Mutating a minibinder against a Glycomyces N-acetyltransferase

The target was a protein N-acetyltransferase of the RimJ/RimL family, from Glycomyces.

Target sequence: MSPILETERLALRPLAAADAEALAAINADPEVMRYIGGGSPLTAEETEARTAKAEAHWDAHGWGVFAVSERDTGALVGWAALATPAFLPEILPATELGWRVKRDRWGRGYAPEAARAVLGFAFGELGLDRVVSCIHSENAASIRVAEKLGMTLERVTVVPGHEVPCSVYELKA

Starting binder sequence: METLKELIDIIEFSLFMKYGSPKTVYFALSKLFEKHPDKKAEVLKSFDYEEFFDDEEEQEEIKEAVKNGDYDKALEILKKKR

Predicted complex (target, then binder):
Amino acid sequence: MSPILETERLALRPLAAADAEALAAINADPEVMRYIGGGSPLTAEETEARTAKAEAHWDAHGWGVFAVSERDTGALVGWAALATPAFLPEILPATELGWRVKRDRWGRGYAPEAARAVLGFAFGELGLDRVVSCIHSENAASIRVAEKLGMTLERVTVVPGHEVPCSVYELKA
Amino acid sequence: METLKELIDIIEFSLFMKYGSPKTVYFALSKLFEKHPDKKAEVLKSFDYEEFFDDEEEQEEIKEAVKNGDYDKALEILKKKR
């Protein structure tokens, strides 16, 4: 059974392999990807592979990446997700909350609106007592989203092997 | 409780989504081995290395080490990458 979450303006559902084309456009945007991983956009092939993996994760575990669409147009505008932050072993065990919104939809409050719905799923349906967000320390926009969600700074660290400055925000249920 | 297979799948997915590299695989698997030291061979045989190496020669190097049971060499290959 696949969860569907709704907000005032957004519909969230498990990401499916068919979403790859719309996500490829988002992931190809260097401004969207500036603070993600190594800071480089993704190819369409890379996005397709990640989208397929996200779908498989839902099938196996019942949680993962939600596709985020506008309710009024049906347009996919990004994703909001729960994942294990295996790249940062020092904070494990943990569940990470993340988000990504296409650039032409920035400034509308979509990221915190979507993330808040995912928090409801995390604390309610999954019964988690805590989530984190691992945010590039220079990514002021994403830090503001974390703050809008009521998250507080728990630590500043570096992702091992990547030398990426990382601010870890947390929210307890 | 997650099975070992489920934990491997979760690590692979996490690193596909963010910061995946041979070095982050090394750190993630090392954390797993702290908790399950007796499962090193099983995990190293099961892990999907192809998505985390750019160089086909390096992919074959780690696969060969694992095939030969040379798990220390497999870990060294992961650890020494950029």

All structures here were computed rather than measured, so every effect on binding is a prediction.

1. The first round tested L15Y, and the modelled interaction got much weaker. In the binder's first helix, L15 had rested against target A86 and F87; with tyrosine there, the binder could not be placed reliably. This nonpolar patch may have had no room for a larger ring with a polar tip. The starting design remained the current lead.

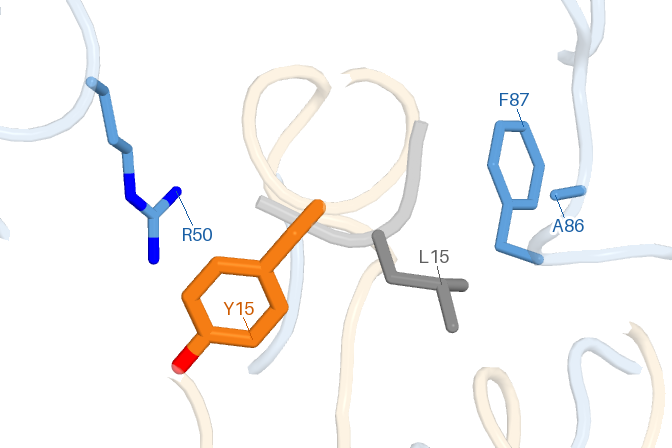
Binder mutation L15Y beside target R50, A86 and F87, with the old side chain in gray, the new one in orange and target residues in blue. These views use one predicted model apiece and draw its polar contacts as dashes; the text follows the consensus of the predictions, so the two can differ.

2. K5E/F16Y was expected to give a stronger binder. Both positions lay in the first helix, but neither lysine nor glutamate at position 5 made lasting contact. Binder F16 had touched target K53 and hydrogen-bonded to R50 through its backbone. Y16 kept both interactions and also lay against target A49 and R50. That broader contact was the likelier cause, though it was not tested alone. The double mutant became the current lead.

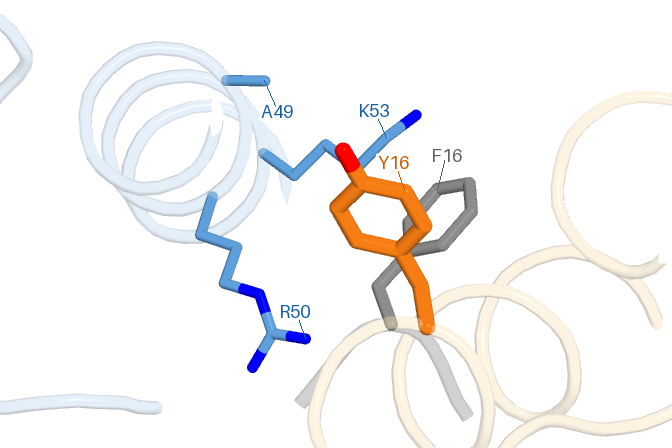
F16Y with target A49, R50 and K53.

3. With F13S/G20H, the modelled interaction weakened sharply. In the first helix, F13 had covered target K53, A54 and H57, whereas serine reached only H57. The new loop histidine hydrogen-bonded to target R50, but binder M17 shifted its packing from R50 to V65, and binder Y19 lost contact with V164 and its backbone hydrogen bond to H162. Either mutation could have unsettled the interface, and neither was kept.

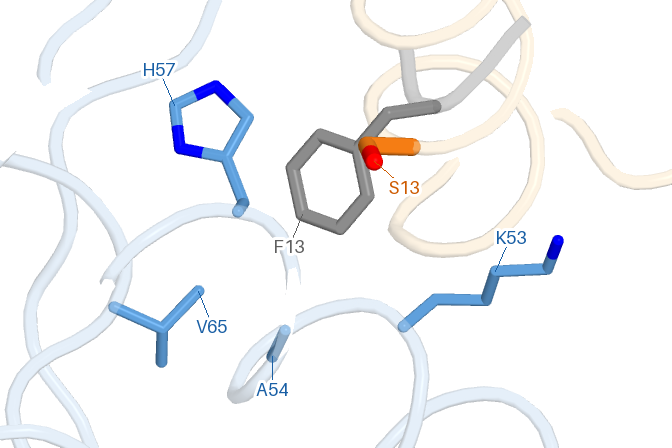
F13S among target K53, A54, H57 and V65.

4. Y19P produced what was expected to be a far weaker binder. From the loop after the first helix, Y19 had contacted target G37, F87, V159, H162 and V164, with a backbone hydrogen bond to H162. Proline removes the aromatic ring and constrains the backbone, which probably explains why no dependable binding arrangement emerged. Tyrosine stayed.

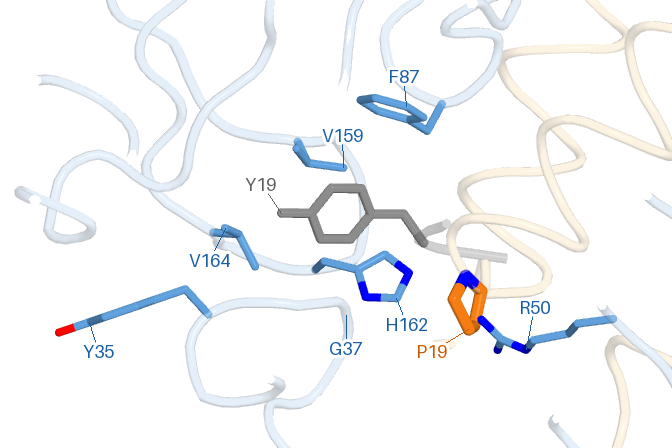
Y19P laid onto the earlier design's pose, near target G37, F87, V159, H162 and V164.

5. Next came I11V/Y16K, for which the modelled interaction was much weaker. In the first helix, valine still touched target A86. K16 retained target R50 and K53 but lost A49, and its positive charge may have been unwelcome beside those basic residues. Binder E12 gained a salt bridge to target K53, while binder S21 lost its hydrogen bond to H162. The pair was discarded.

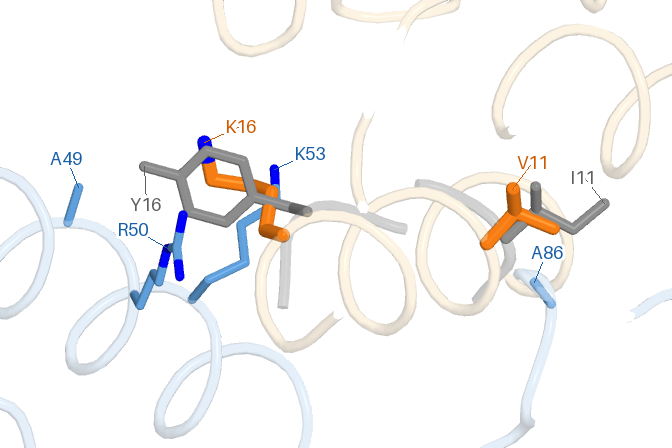
I11V/Y16K with target A49, R50, K53 and A86.

6. K18Y/S21Q greatly weakened the modelled interaction. Both mutations altered polar contacts in the binder's loop. K18 had leaned on target F87, formed a salt bridge with E96 and hydrogen-bonded to the C134 backbone, while S21 had hydrogen-bonded to target H162. Tyrosine cannot supply the charge for that bridge, a plausible cost, but the variant's placement was too uncertain to inspect. The current lead stood.

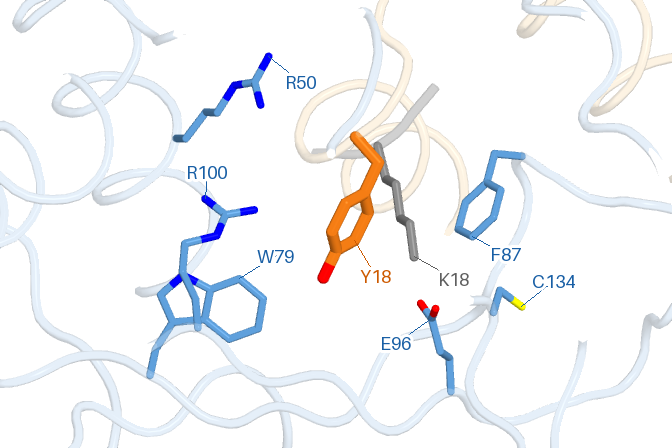
K18Y near target W79, F87, E96 and C134.

7. The D9E/L15I variant was expected to bind far more weakly and was set aside. In the first helix, D9 had hydrogen-bonded to target H61, and L15 had met A86 and F87. Both mutations conserved chemical character, yet no trustworthy complex resulted. Together with round 1, this suggested that shape matters at position 15, although the longer acid at position 9 could also have been responsible.

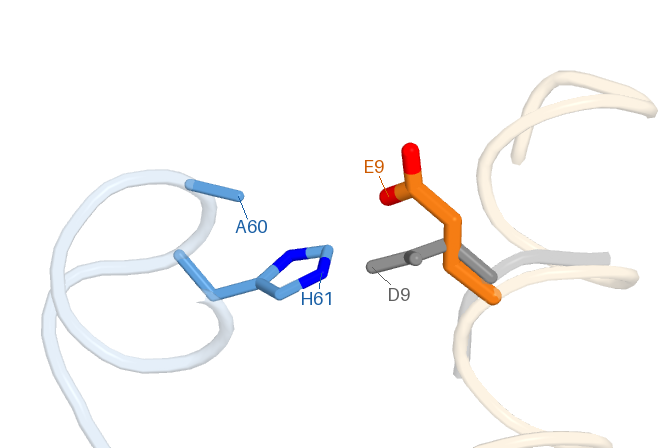
D9E beside target A60 and H61.

8. With I10L, the modelled interaction got stronger. This first-helix side chain kept target H61 and W63 as neighbours and exchanged T84 for H57. Leucine is the same size as isoleucine but branches farther from the backbone, which may have suited both the helix and these aromatic rings. The gain came despite lost hydrogen bonds from binder K18 to target C134 and from binder S21 to target H162. I10L joined the current lead.

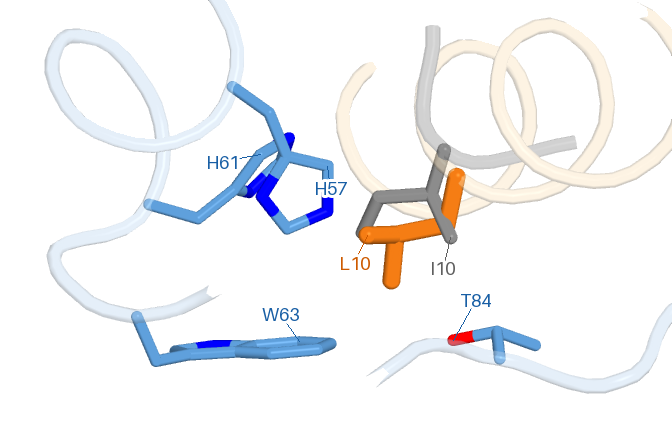
I10L among target H57, H61, W63 and T84.

9. E6T/F13Y/E51P was expected to be a stronger binder, and all three mutations were carried forward. In the first helix, Y13 covered target K53, A54 and H57 just as phenylalanine had, while T6 only grazed H61, against which E6 had rested. In a binder loop, P51 gave up the glutamate's marginal contact with target K53. These contacts did not explain the gain, and no single mutation could be credited.

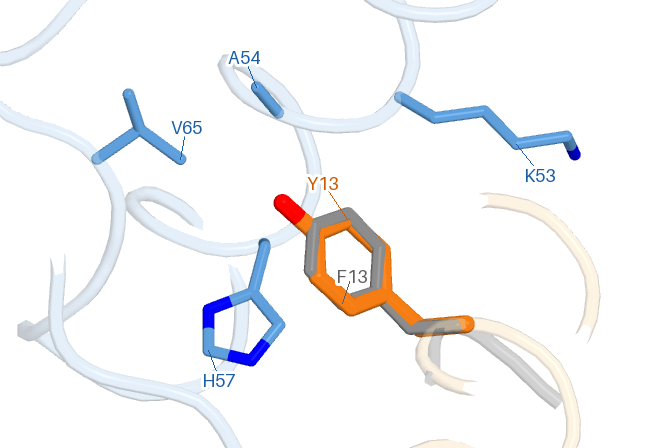
F13Y with target K53, A54, H57 and V65.

10. After Y13Q/S14I, the modelled interaction was far weaker, with no well-defined complex. Glutamine removed the first-helix ring lying across target K53, A54 and H57. Isoleucine replaced a small serine that had hydrogen-bonded to the target backbone at T84 and A86. Lost ring contact, lost hydrogen bonds and crowding were all plausible causes. Neither mutation was retained.

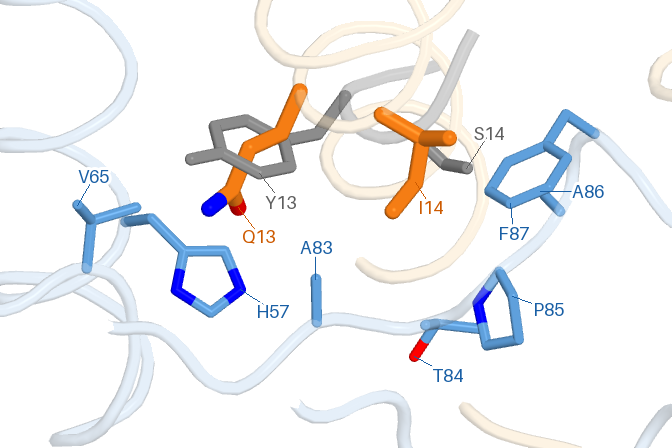
Y13Q/S14I near target H57, V65, T84, A86 and F87.

11. L10E/K18F was expected to make a much weaker binder. Binder E10 kept target W63 and hydrogen-bonded to T84, but lost H57 and H61. In the loop, F18 touched target W79, A83 and F87 at the price of the E96 salt bridge. Binder Y13 also moved off target K53 and A54 toward V65, L82 and A83. The new contacts apparently compensated poorly for the old ones, and the current lead was unchanged.

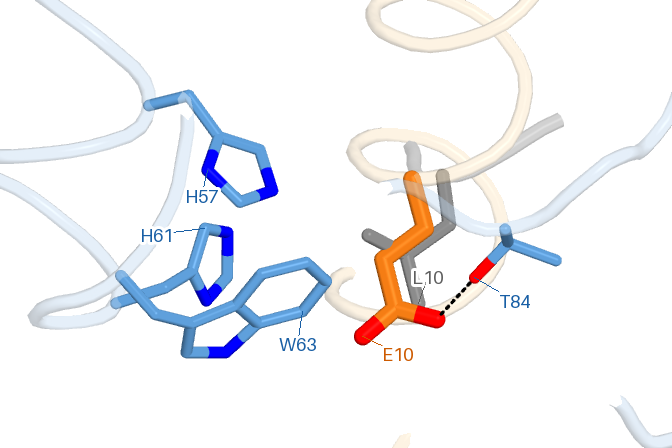
L10E among target H57, H61, W63 and T84.

12. The single mutation M17V weakened the modelled interaction greatly. At the end of the first helix, valine preserved the backbone hydrogen bond to target R50 but lost methionine's packing against it. A long, flexible side chain seemed better able to reach the arginine, and valine is also less favourable in a helix. Methionine stayed.

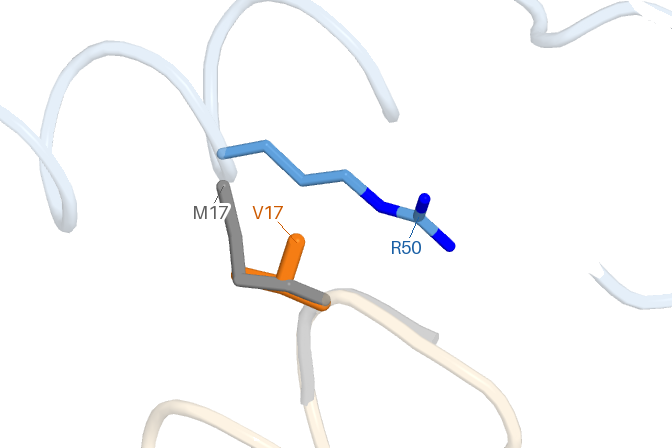
M17V beside target R50.

13. For Y19F/A28R, the prediction was a far weaker binder with no settled position on the target. Y19F removed only the hydroxyl from the loop's aromatic ring. A28R put a long, charged side chain in the second helix, where alanine had sat against target A86. Crowding there was plausible, but this round alone could not separate the two effects. The pair was dropped.

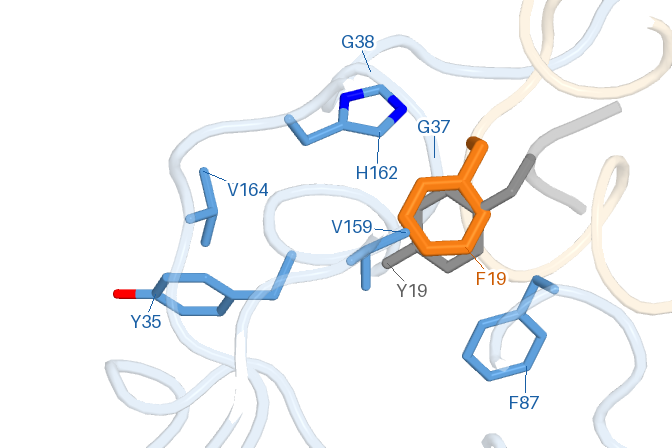
Y19F near target Y35, G37, F87, V159, H162 and V164.

14. S14M/S21N/K23H left the modelled interaction much weaker and was not adopted. Binder S21, in the loop, had only brushed target H162, and K23, in the second helix, had touched target G161. As in round 10, a bulkier residue without a hydroxyl replaced S14 beside the target backbone. That was a reasonable suspect, though the other mutations and an unreliable complex left the cause open.

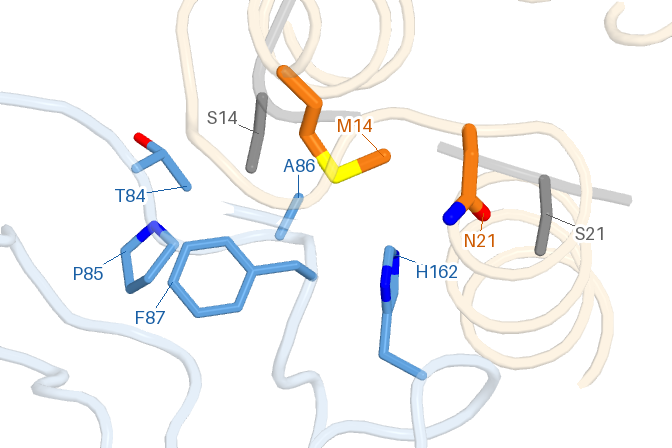
S14M/S21N with target T84, P85, A86, F87 and H162.

15. Tested alone, Y19F left the modelled interaction about the same. Phenylalanine preserved the contacts with target G37, F87, V159, H162 and V164, as well as the backbone hydrogen bond to H162. The hydroxyl therefore appeared dispensable, which pointed to A28R, alone or in combination, as the problem in round 13. The current lead kept its tyrosine.

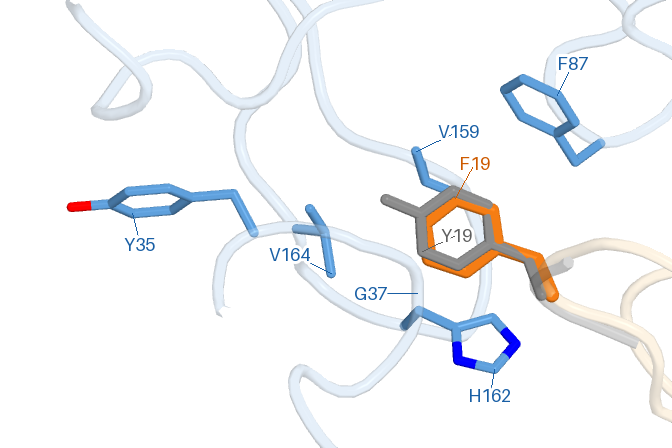
Y19F among target G37, F87, V159, H162 and V164.

16. Y16A/Y19R was expected to yield a far weaker binder, and its placement was uncertain. Alanine stripped away the first-helix ring that had covered target A49, R50 and K53. Arginine put a flexible, charged group where the loop's ring had met target F87, V159 and V164. Either loss of aromatic surface could have mattered, and both tyrosines were retained.

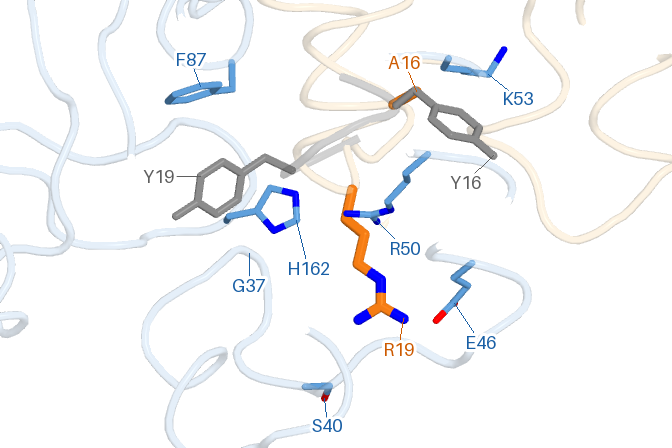
Y16A/Y19R laid onto the earlier design's pose, near target G37, R50, K53, F87 and H162.

17. With Y19H/K23R/A28E, the modelled interaction became much weaker, and no credible binding arrangement was found. Histidine offered a smaller, more polar ring to the largely nonpolar site around target F87 and V159. In the second helix, arginine conserved the charge beside target G161, while glutamate added bulk and charge beside target A86. Positions 19 and 28 seemed the likelier causes. None of these mutations was kept.

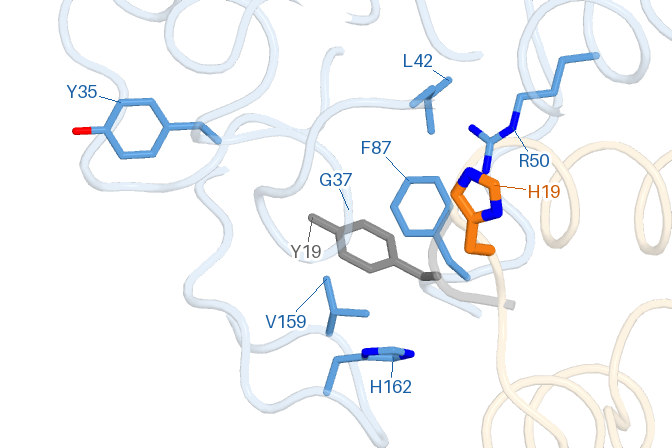
Y19H laid onto the earlier design's pose, near target Y35, G37, F87, V159 and H162.

18. T6L/S14A was expected to be a much weaker binder and was rejected. In the first helix, L6 made fuller contact with target H61, and elsewhere binder K18 regained its hydrogen bond to target C134. A14 still touched target A86 but lost the hydrogen bonds to the T84 and A86 backbone. Since alanine is too small to crowd the site, the missing hydroxyl was the simplest explanation shared with rounds 10 and 14, although S14 was never mutated alone.

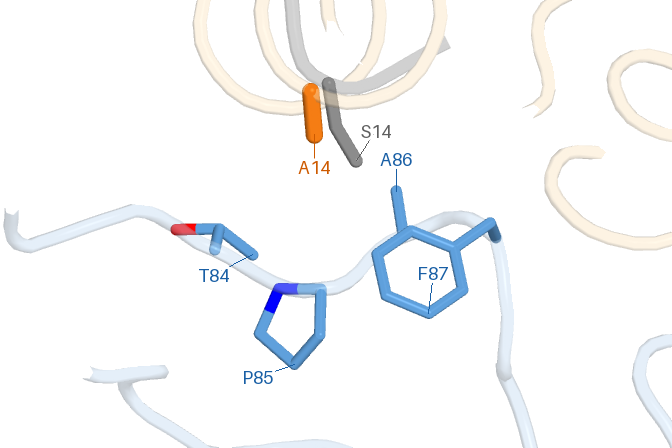
S14A beside target T84, P85, A86 and F87.

The best design overall was the lead from round 9, carrying K5E/E6T/I10L/F13Y/F16Y/E51P. It was expected to be a far stronger binder than the starting design, and its interface was modelled with confidence.

Final binder sequence: METLETLIDLIEYSLYMKYGSPKTVYFALSKLFEKHPDKKAEVLKSFDYEPFFDDEEEQEEIKEAVKNGDYDKALEILKKKR

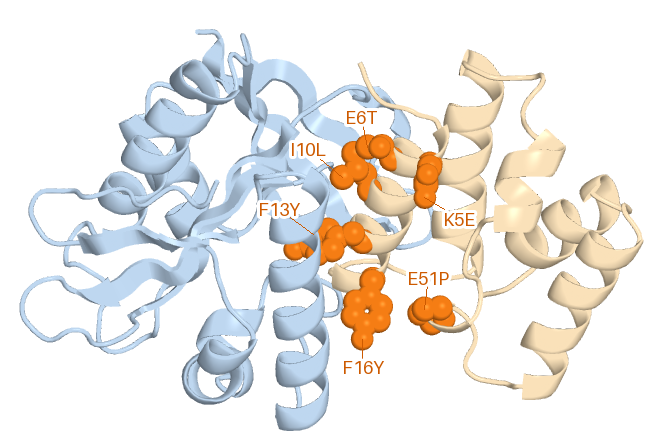
The whole final complex, with the target in pale blue, the binder in pale orange and side chains that differ from the start as orange spheres.

For this target, the predictions favored an interface carried by the binder's first helix and the following loop. Along the helix, they preferred leucine at position 10 against target H57, H61 and W63, the only gain traced to a single mutation. They also favored aromatic rings at binder positions 13 and 16 against the target helix spanning A49 to H57, with tyrosine at both in the best design. Binder S14 supplied a small hydrogen-bonding group for the target's T84 and A86 backbone, L15 a nonpolar fit against A86 and F87, and M17 the reach to lie against R50.

Beyond that helix, the predictions favored lysine at binder position 18 to pair with target E96, tyrosine or phenylalanine at 19 among target F87, V159, H162 and V164, and a small alanine at 28 beside target A86. The clearest mutations to avoid were L15Y, M17V and Y19P, each tested alone. Combined mutations also argued, less directly, against placing charge at binder positions 10, 16, 19 or 28, removing the rings at 13 or 16, and replacing S14 or K18.